Editing a nanobody against ribonuclease VapC

Target, ribonuclease VapC from Nitrospirales: MNRPFLIDSDVLIDYLKGFDLACDLMETHIDRIGLSVITIAEIRAGIKGREEEQAFEQFLSAIPHYDVTRTIAEMGGDWVRQFGRSHGVEIPDALIAATAATHNLELKTLNTKHYPMIKDLAQAYQKS

Starting nanobody: EVQLVESGGGLVQAGGSLRLSCVASGISIRRKALAWYRQPPGNERDWVATIYPLIKAYADSVKGRFTVSRDNAKNTLYLQMNSLEPEDTATYYCWDKERDIWGQGTLVTVSS

The two are predicted to dock like this:
């Protein structure tokens, strides 16, 4: 089995909107999909009504989630210290990267500039 | 012109089944977030079910009894309704979430 995917917020939002390239990614790799609890928080912050809330809860029940542990928190914090000024790395992205590293997950994101700590990270797909 | 047209409503006995259809024109329903809502007589519209590309979500009142699905070749959204109860009596609407477009509705009456 190939490495599981960690799906970043931008990819998940594109998928929920029905964007073809995001849907292709998610459908082709459905058994490999997982989310950081940071991504869960980001999506919930944007929920606009009861339909979206119930739909997202039902989505979450079908896929693995990855918690932020103390080890992940420490690793993420260290990366903010290392890359914060130079690359604008902030706590949420650093924690997502630390989650991916800790669990050997392949991060799927469009914002590769936010992840200098991940070598050879390519965009999940190109939108233009 | 984008249109959604529901059909398949009618009178059915409690415990029975119906399948509703929502035919789209002017847009492709492929991978779109599409929903069913219902409006019981004298009440507000209630959410019933939504289909996303990879998941289906249901209101608690219909889980296990209703199934939403789509047929991309026919550009049609379906609602299979089983084990119908008188409380399911309503006008049923399909809804394109991204465009905020509604169909005209199809009436379902469940008799005891």
């Amino acid at each position: 089995m190939n490495r599981p995917f960690l799906i970043d917020s931008d990819v998940l939002i594109d998928y929920l909107k029905g964007f073809d390239l995001a849907c292709d990614l998610m459908e082709t790799h459905i058994d490999r999909i997982g989310l950081s609890v940071i991504t869960i928080a980001e999506i919930r912050a944007g929920i606009k009504g009861r339909e979206e809330e119930q739909a997202f809860e039902q989505f979450l029940s079908a896929i693995p989630h990855y918690d932020v542990t103390r080890t992940i928190a420490e690793m993420g914090g260290d990366w903010v210290r290392q890359f914060g000024r130079s690359h604008g790395v902030e706590i949420p992205d650093a924690l997502i990267a630390a989650t991916a590293a800790t669990h050997n997950l392949e991060l799927k994101t469009l914002n590769t500039k936010h992840y200098p700590m991940i070598k050879d990270l390519a965009q999940a797909y190109q939108k233009s | 012109e984008v249109q959604l047209v529901e059909s398949g409503g009618g009178l059915v006995q409690a415990g029975g089944s119906l399948r509703l259809s929502c035919v789209a024109s002017g847009i492709s329903i492929r991978r779109k977030a599409l929903a069913w809502y219902r409006q019981p007589p004298g009440n507000e519209r209630d959410w019933v079910a939504t289909i996303y590309p990879l998941i289906k979500a249901y209101a608690d009142s219909v889980k296990g009894r209703f199934t939403v699905s789509r047929d991309n070749a026919k550009n049609t959204l379906y609602l299979q309704m089983n084990s119908l109860e008188p409380e399911d009596t309503a006008t049923y609407y399909c809804w394109d979430k991204e465009r905020d477009i509604w169909g005209q509705g199809t009436l379902v009456t469940v008799s005891s």

The site is mostly helical. One stretch of the target carries Y15, L16, C23 and the acidic D20, D24 and E27; another carries E51, Q54, A55, Q58 and F59. Numbering is sequential along each chain, with no antibody scheme. All structures and effects here come from computational prediction, and real binding may differ.

Edits are always to the binder. Each design is built on and compared with the template, the best design so far.

1. I55, in CDR2, rests against target F59. Does I55W raise, lower or preserve predicted binding? Result: It raises it, and this design becomes the template. W55 keeps F59, reaches target Y15 and L16, and hydrogen-bonds to the backbone of target A55. The larger ring probably covers more nonpolar surface in this pose.

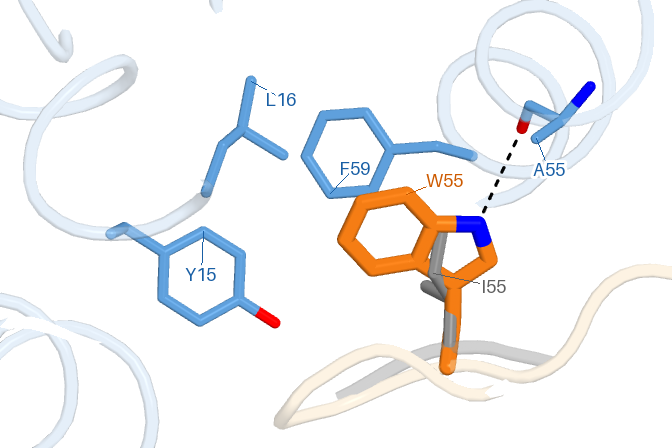
I55W with target Y15, L16, A55 and F59; close-ups show the old side chain gray, the new one orange and target residues blue. In every panel, a dashed line is a polar contact in that particular model; the text follows the consensus of the predictions, so the two can differ.

2. L54, in CDR2, contacts target Y15, M26 and E27, while K97, in CDR3, forms salt bridges with target E51 and E52. In which direction should L54F/K97V shift affinity? Result: Downward; predicted affinity drops. F54 keeps a backbone hydrogen bond to Y15 but trades M26 and E27 for target I30, and V97 makes no lasting contact. Losing the charge pairing is a plausible cause, though neither edit is tested alone.

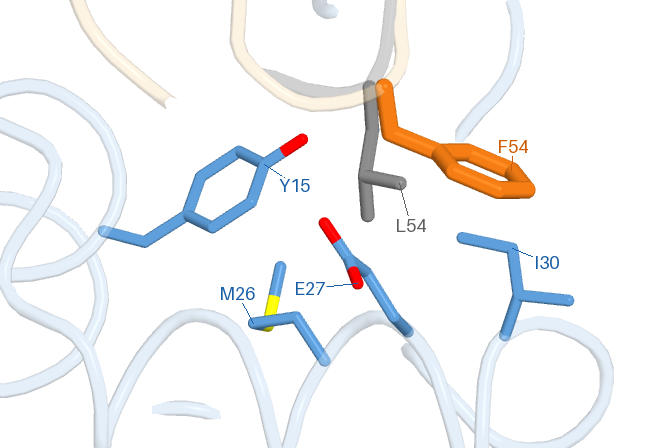
L54F with target Y15, M26, E27 and I30.

3. L54 bonds through its backbone to target Y15, as Y58 in CDR2 does to target Q58. What is the expected impact of L54W/Y58G on binding strength? Result: Predicted strength decreases. W54 lies against target Y15, L16, A55, F56 and F59, G58 hardly reaches the target, and binder P53 and W55 both lose Y15. Neighboring tryptophans may compete for one patch, although glycine could also loosen the loop.

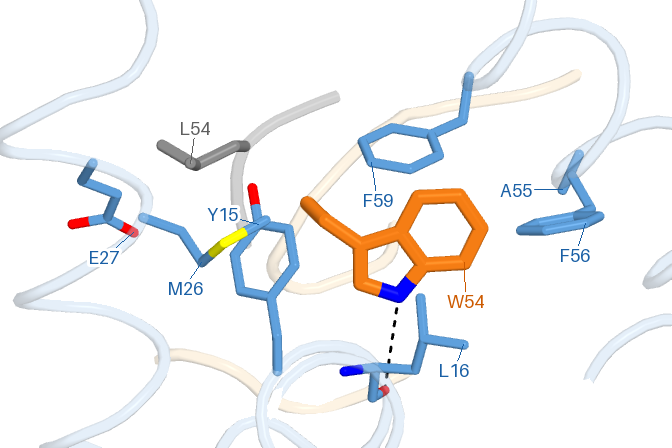
L54W with target Y15, L16, M26, E27, A55, F56 and F59.

4. P53, in CDR2, touches target Y15 and C23; E98, in CDR3, has no stable contact. Does P53S/E98G raise, lower or preserve modelled binding? Result: It raises it, and both edits enter the template. S53 keeps those contacts and hydrogen-bonds to target E27, although binder L54 loses its packing against target Y15 and M26. G98 makes no steady contact either, but removing a negative charge may suit this acidic site. Either edit could be responsible.

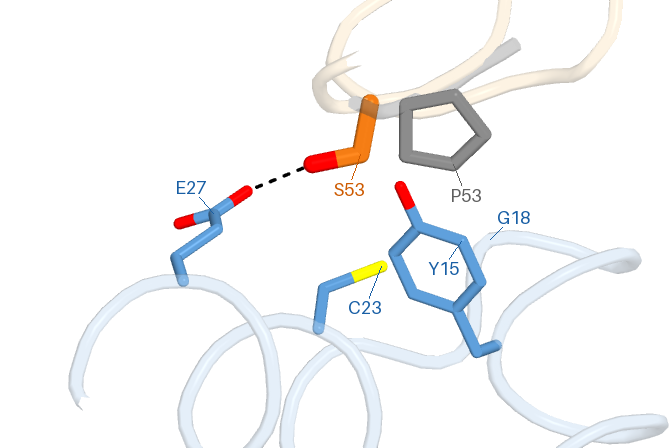
P53S with target Y15, G18, C23 and E27.

5. W55 now lies against target Y15 and F59. Which way should W55I shift affinity? Result: Neither way; predicted affinity is about the same, and the template stays. I55 touches target Q58 and F59, and the pose moves: binder Y52 gains target Y15, while binder R31 loses its bonds to target D20. These exchanges may balance, leaving tryptophan no advantage in this background.

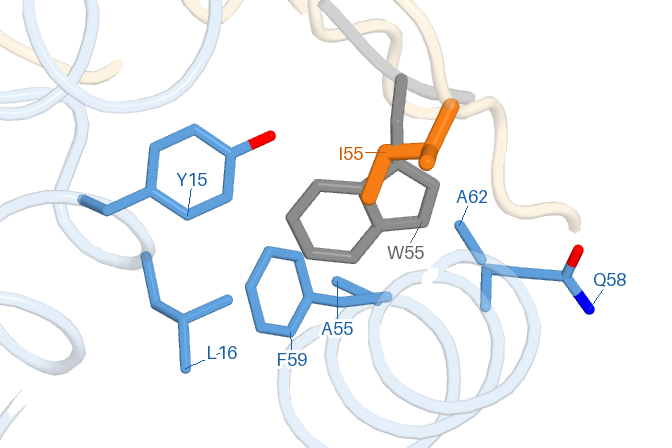
W55I with target Y15, L16, A55, Q58, F59 and A62.

6. R31, in CDR1, forms salt bridges with target D20, D24 and E27, and K97 with target E51 and E52. How is R31G/K97R expected to affect binding strength? Result: Predicted strength decreases sharply. G31 only grazes the target, and R97 pairs with E51 alone. Leaving the acidic cluster without its arginine probably hurts in this template, but the edits are not separated.

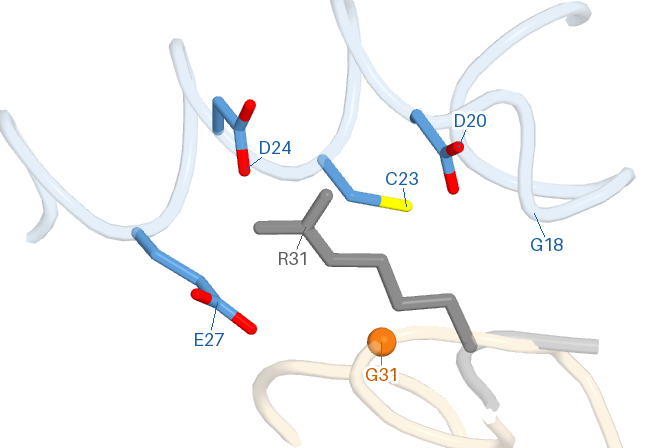
R31G with target G18, D20, C23, D24 and E27.

7. Besides its salt bridges, R31 touches target C23 and hydrogen-bonds to the backbone of target D20. Does R31S raise, lower or preserve predicted binding? Result: It lowers it greatly. S31 keeps C23 and hydrogen-bonds to target E27, while binder R30 and K32 pick up salt bridges to E27 and D20. With W55 present, these apparently cannot replace the arginine.

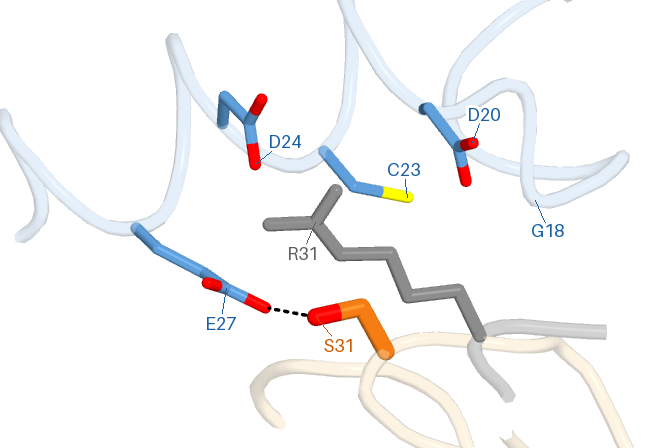
R31S with target G18, D20, C23, D24 and E27.

8. R31 pairs with the target's acidic cluster, and S53 touches target Y15 and C23 and bonds to E27. In which direction should R31D/S53I shift affinity? Result: Steeply downward in the prediction, with no reliable pose to supply contacts. Aspartate may be repelled by the cluster, and branched isoleucine may crowd the helix.

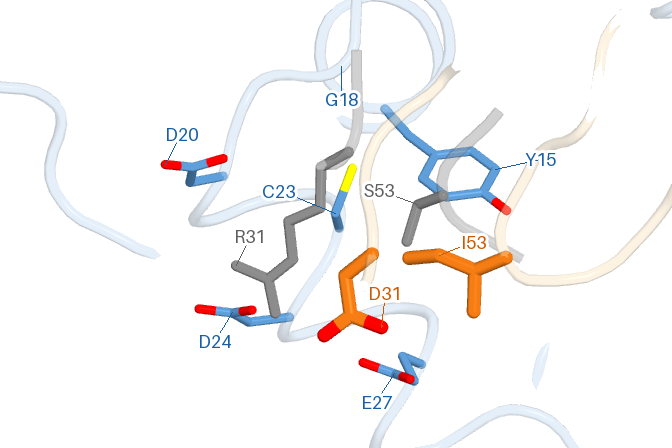
R31D/S53I with target Y15, G18, D20, C23, D24 and E27.

9. R31 bridges to target D20, D24 and E27, and W55 contacts target Y15 and F59. What is the expected impact of R31S/W55I on binding strength? Result: Predicted strength increases, giving a new template. The pose shifts, with S31 hydrogen-bonding to D24 and I55 meeting target A55 and Q58. Binder R30 gains a salt bridge to E27, and binder Y52 reaches Y15. Alone, one edit was neutral and the other very costly, so the gain belongs to the pair. Removing both bulky side chains may let the binder settle differently.

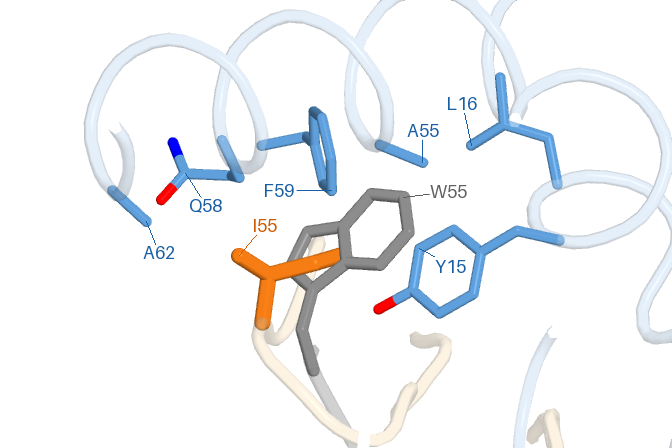
W55I with target Y15, L16, A55, Q58, F59 and A62.

10. Y52, in CDR2, lies against target Y15, L16 and A55 and hydrogen-bonds to target E51 and the L16 backbone. S53 bonds to Y15 and touches target E27. Does Y52F/S53Q raise, lower or preserve modelled binding? Result: It lowers it greatly, and no dependable pose emerges. Phenylalanine lacks the hydrogen-bonding hydroxyl, and glutamine may be too long; either could explain the drop.

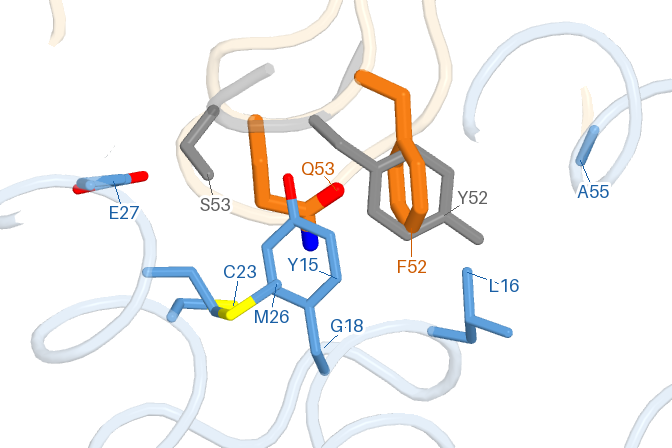
Y52F/S53Q with target Y15, L16, G18, C23, M26, E27 and A55.

11. Y52 both covers target Y15, L16 and A55 and bonds to target E51. Which way should Y52E shift affinity? Result: Far downward, as predicted, and the binder cannot be placed with confidence. Glutamate removes the ring and would bring negative charge near E51, probably spoiling both packing and polar pairing.

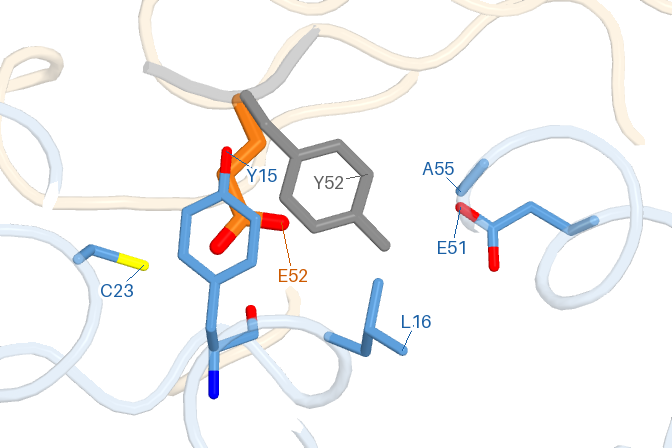
Y52E laid onto the template's pose, with target Y15, L16, C23, E51 and A55.

12. S53 hydrogen-bonds to target Y15 and touches target E27. How is S53H expected to affect binding strength? Result: Predicted strength decreases. H53 bonds to E27 instead of Y15, and binder Y52 loses target A55 and its bond to target E51. The larger ring seems to disturb its neighbor.

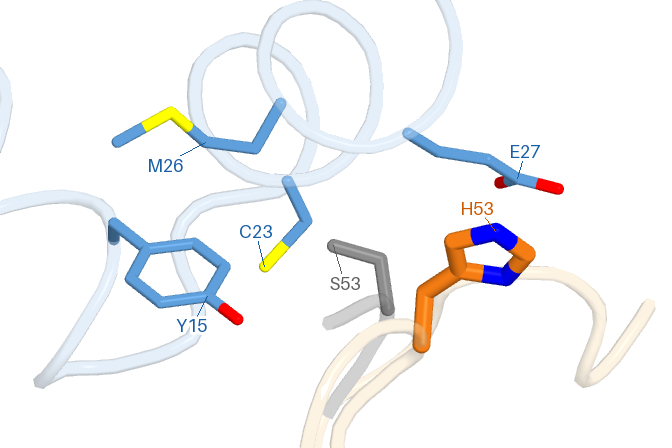
S53H with target Y15, C23, M26 and E27.

13. In CDR1, S28 has no persistent contact, while S31 touches target C23 and E27 and bonds to D24. Does S28T/S31R raise, lower or preserve predicted binding? Result: It lowers it. T28 makes no steady contact, and R31 forms salt bridges with D24 and E27, but the hydrogen bonds from binder Y52 to target E51 and binder S53 to target Y15 disappear. Arginine may fit this pose less well than the earlier one, though T28 could contribute.

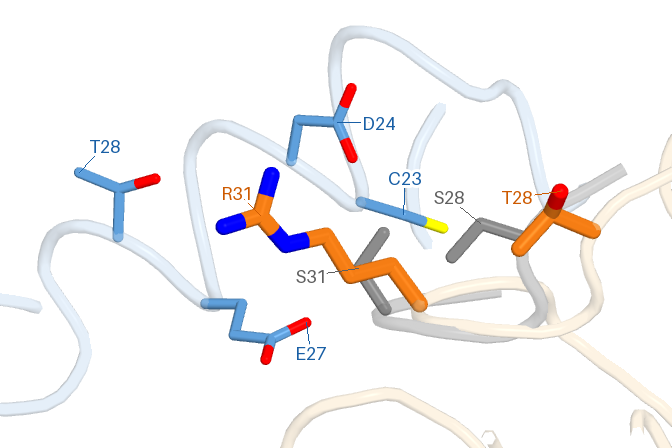
S28T/S31R with target C23, D24, E27 and T28.

14. Y58 now only brushes target Q54. In which direction should Y58T shift affinity? Result: Neither; predicted affinity is about unchanged, and the template keeps Y58. T58 is just as marginal, suggesting that this side chain contributes little here.

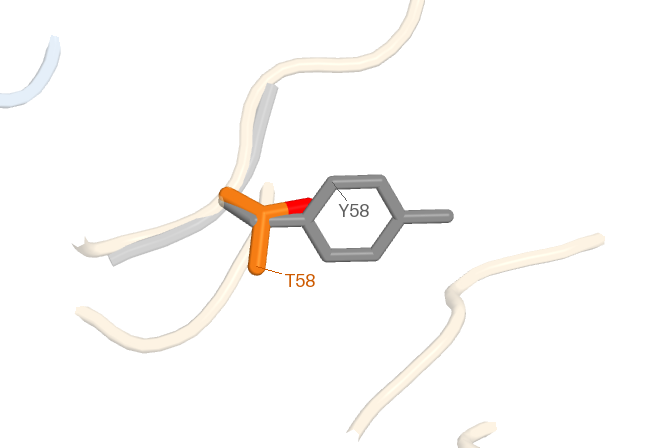
Y58T, with no target residue near enough to be drawn.

15. S53 bonds to target Y15 and lies beside target E27. What is the expected impact of S53P on binding strength? Result: Predicted strength increases, and this becomes the template. P53 nestles against target Y15, C23 and E27, and its backbone hydrogen-bonds to Y15, a bond that binder L54 loses. The compact ring probably fits this pose well and may stiffen the loop.

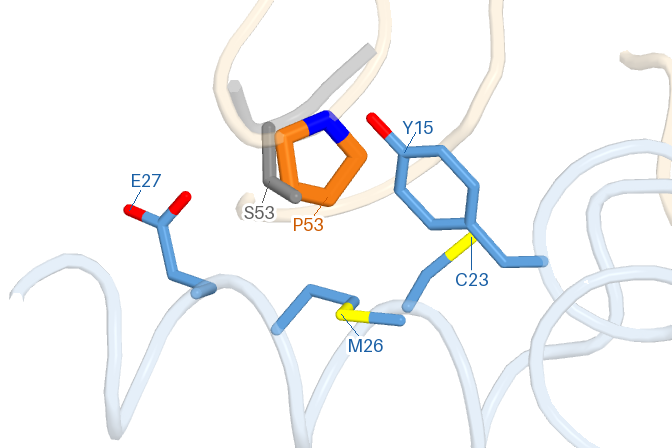
S53P with target Y15, C23, M26 and E27.

16. A33, in CDR1, grazes target G18 and C23, and P53 contacts target Y15, C23 and E27. Does A33V/P53L raise, lower or preserve modelled binding? Result: It lowers it greatly, leaving no trustworthy pose. Both edits add bulk near C23, so crowding is plausible, but neither can be singled out.

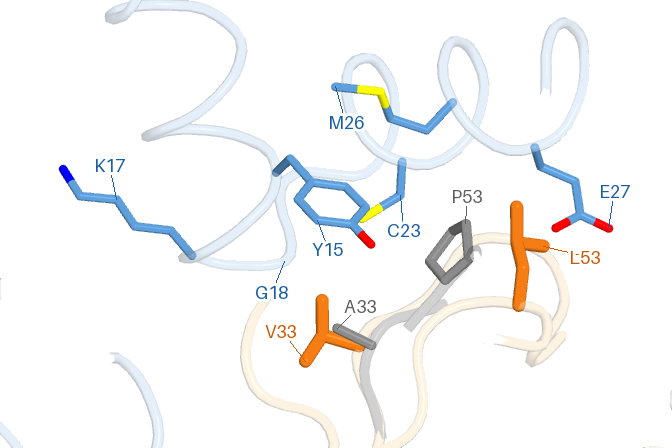
A33V/P53L laid onto the template's pose, with target Y15, K17, G18, C23, M26 and E27.

The best overall is design 15: EVQLVESGGGLVQAGGSLRLSCVASGISIRSKALAWYRQPPGNERDWVATIYPLIKAYADSVKGRFTVSRDNAKNTLYLQMNSLEPEDTATYYCWDKGRDIWGQGTLVTVSS

It has a confidently modelled interface and is predicted to bind far better than the start. Positions 53 and 55 have returned to their original residues, leaving only R31S/E98G.

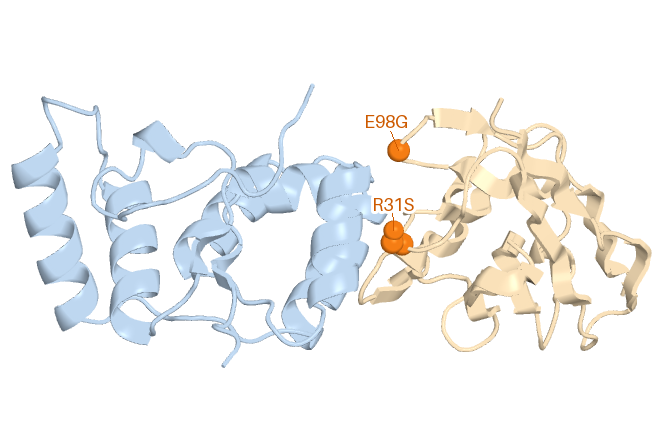
The final complex, target pale blue and binder pale orange, with side chains that differ from the start as orange spheres.

The predictions favor an interface centered on CDR2: tyrosine at 52, against target Y15, L16 and A55 and bonded to E51; a compact residue at 53, with proline best in the final pose; leucine at 54, against target M26, I30 and F59; and isoleucine at 55. Framework W47 and T50 support it at target E51. At 31, serine is favored alongside I55, but arginine alongside W55.

Around this core, the favored design sets binder K97 against target E51, binder R99 against target D20, and binder D60 against target R50. It carries glycine at 98, an edit never tested alone, while position 58 tolerates threonine. The predictions argue against acid at 52 and larger side chains at 53 and, less certainly because those edits came in pairs, against acid at 31, added bulk at 33, aromatics at 54 and losing the charge at 97.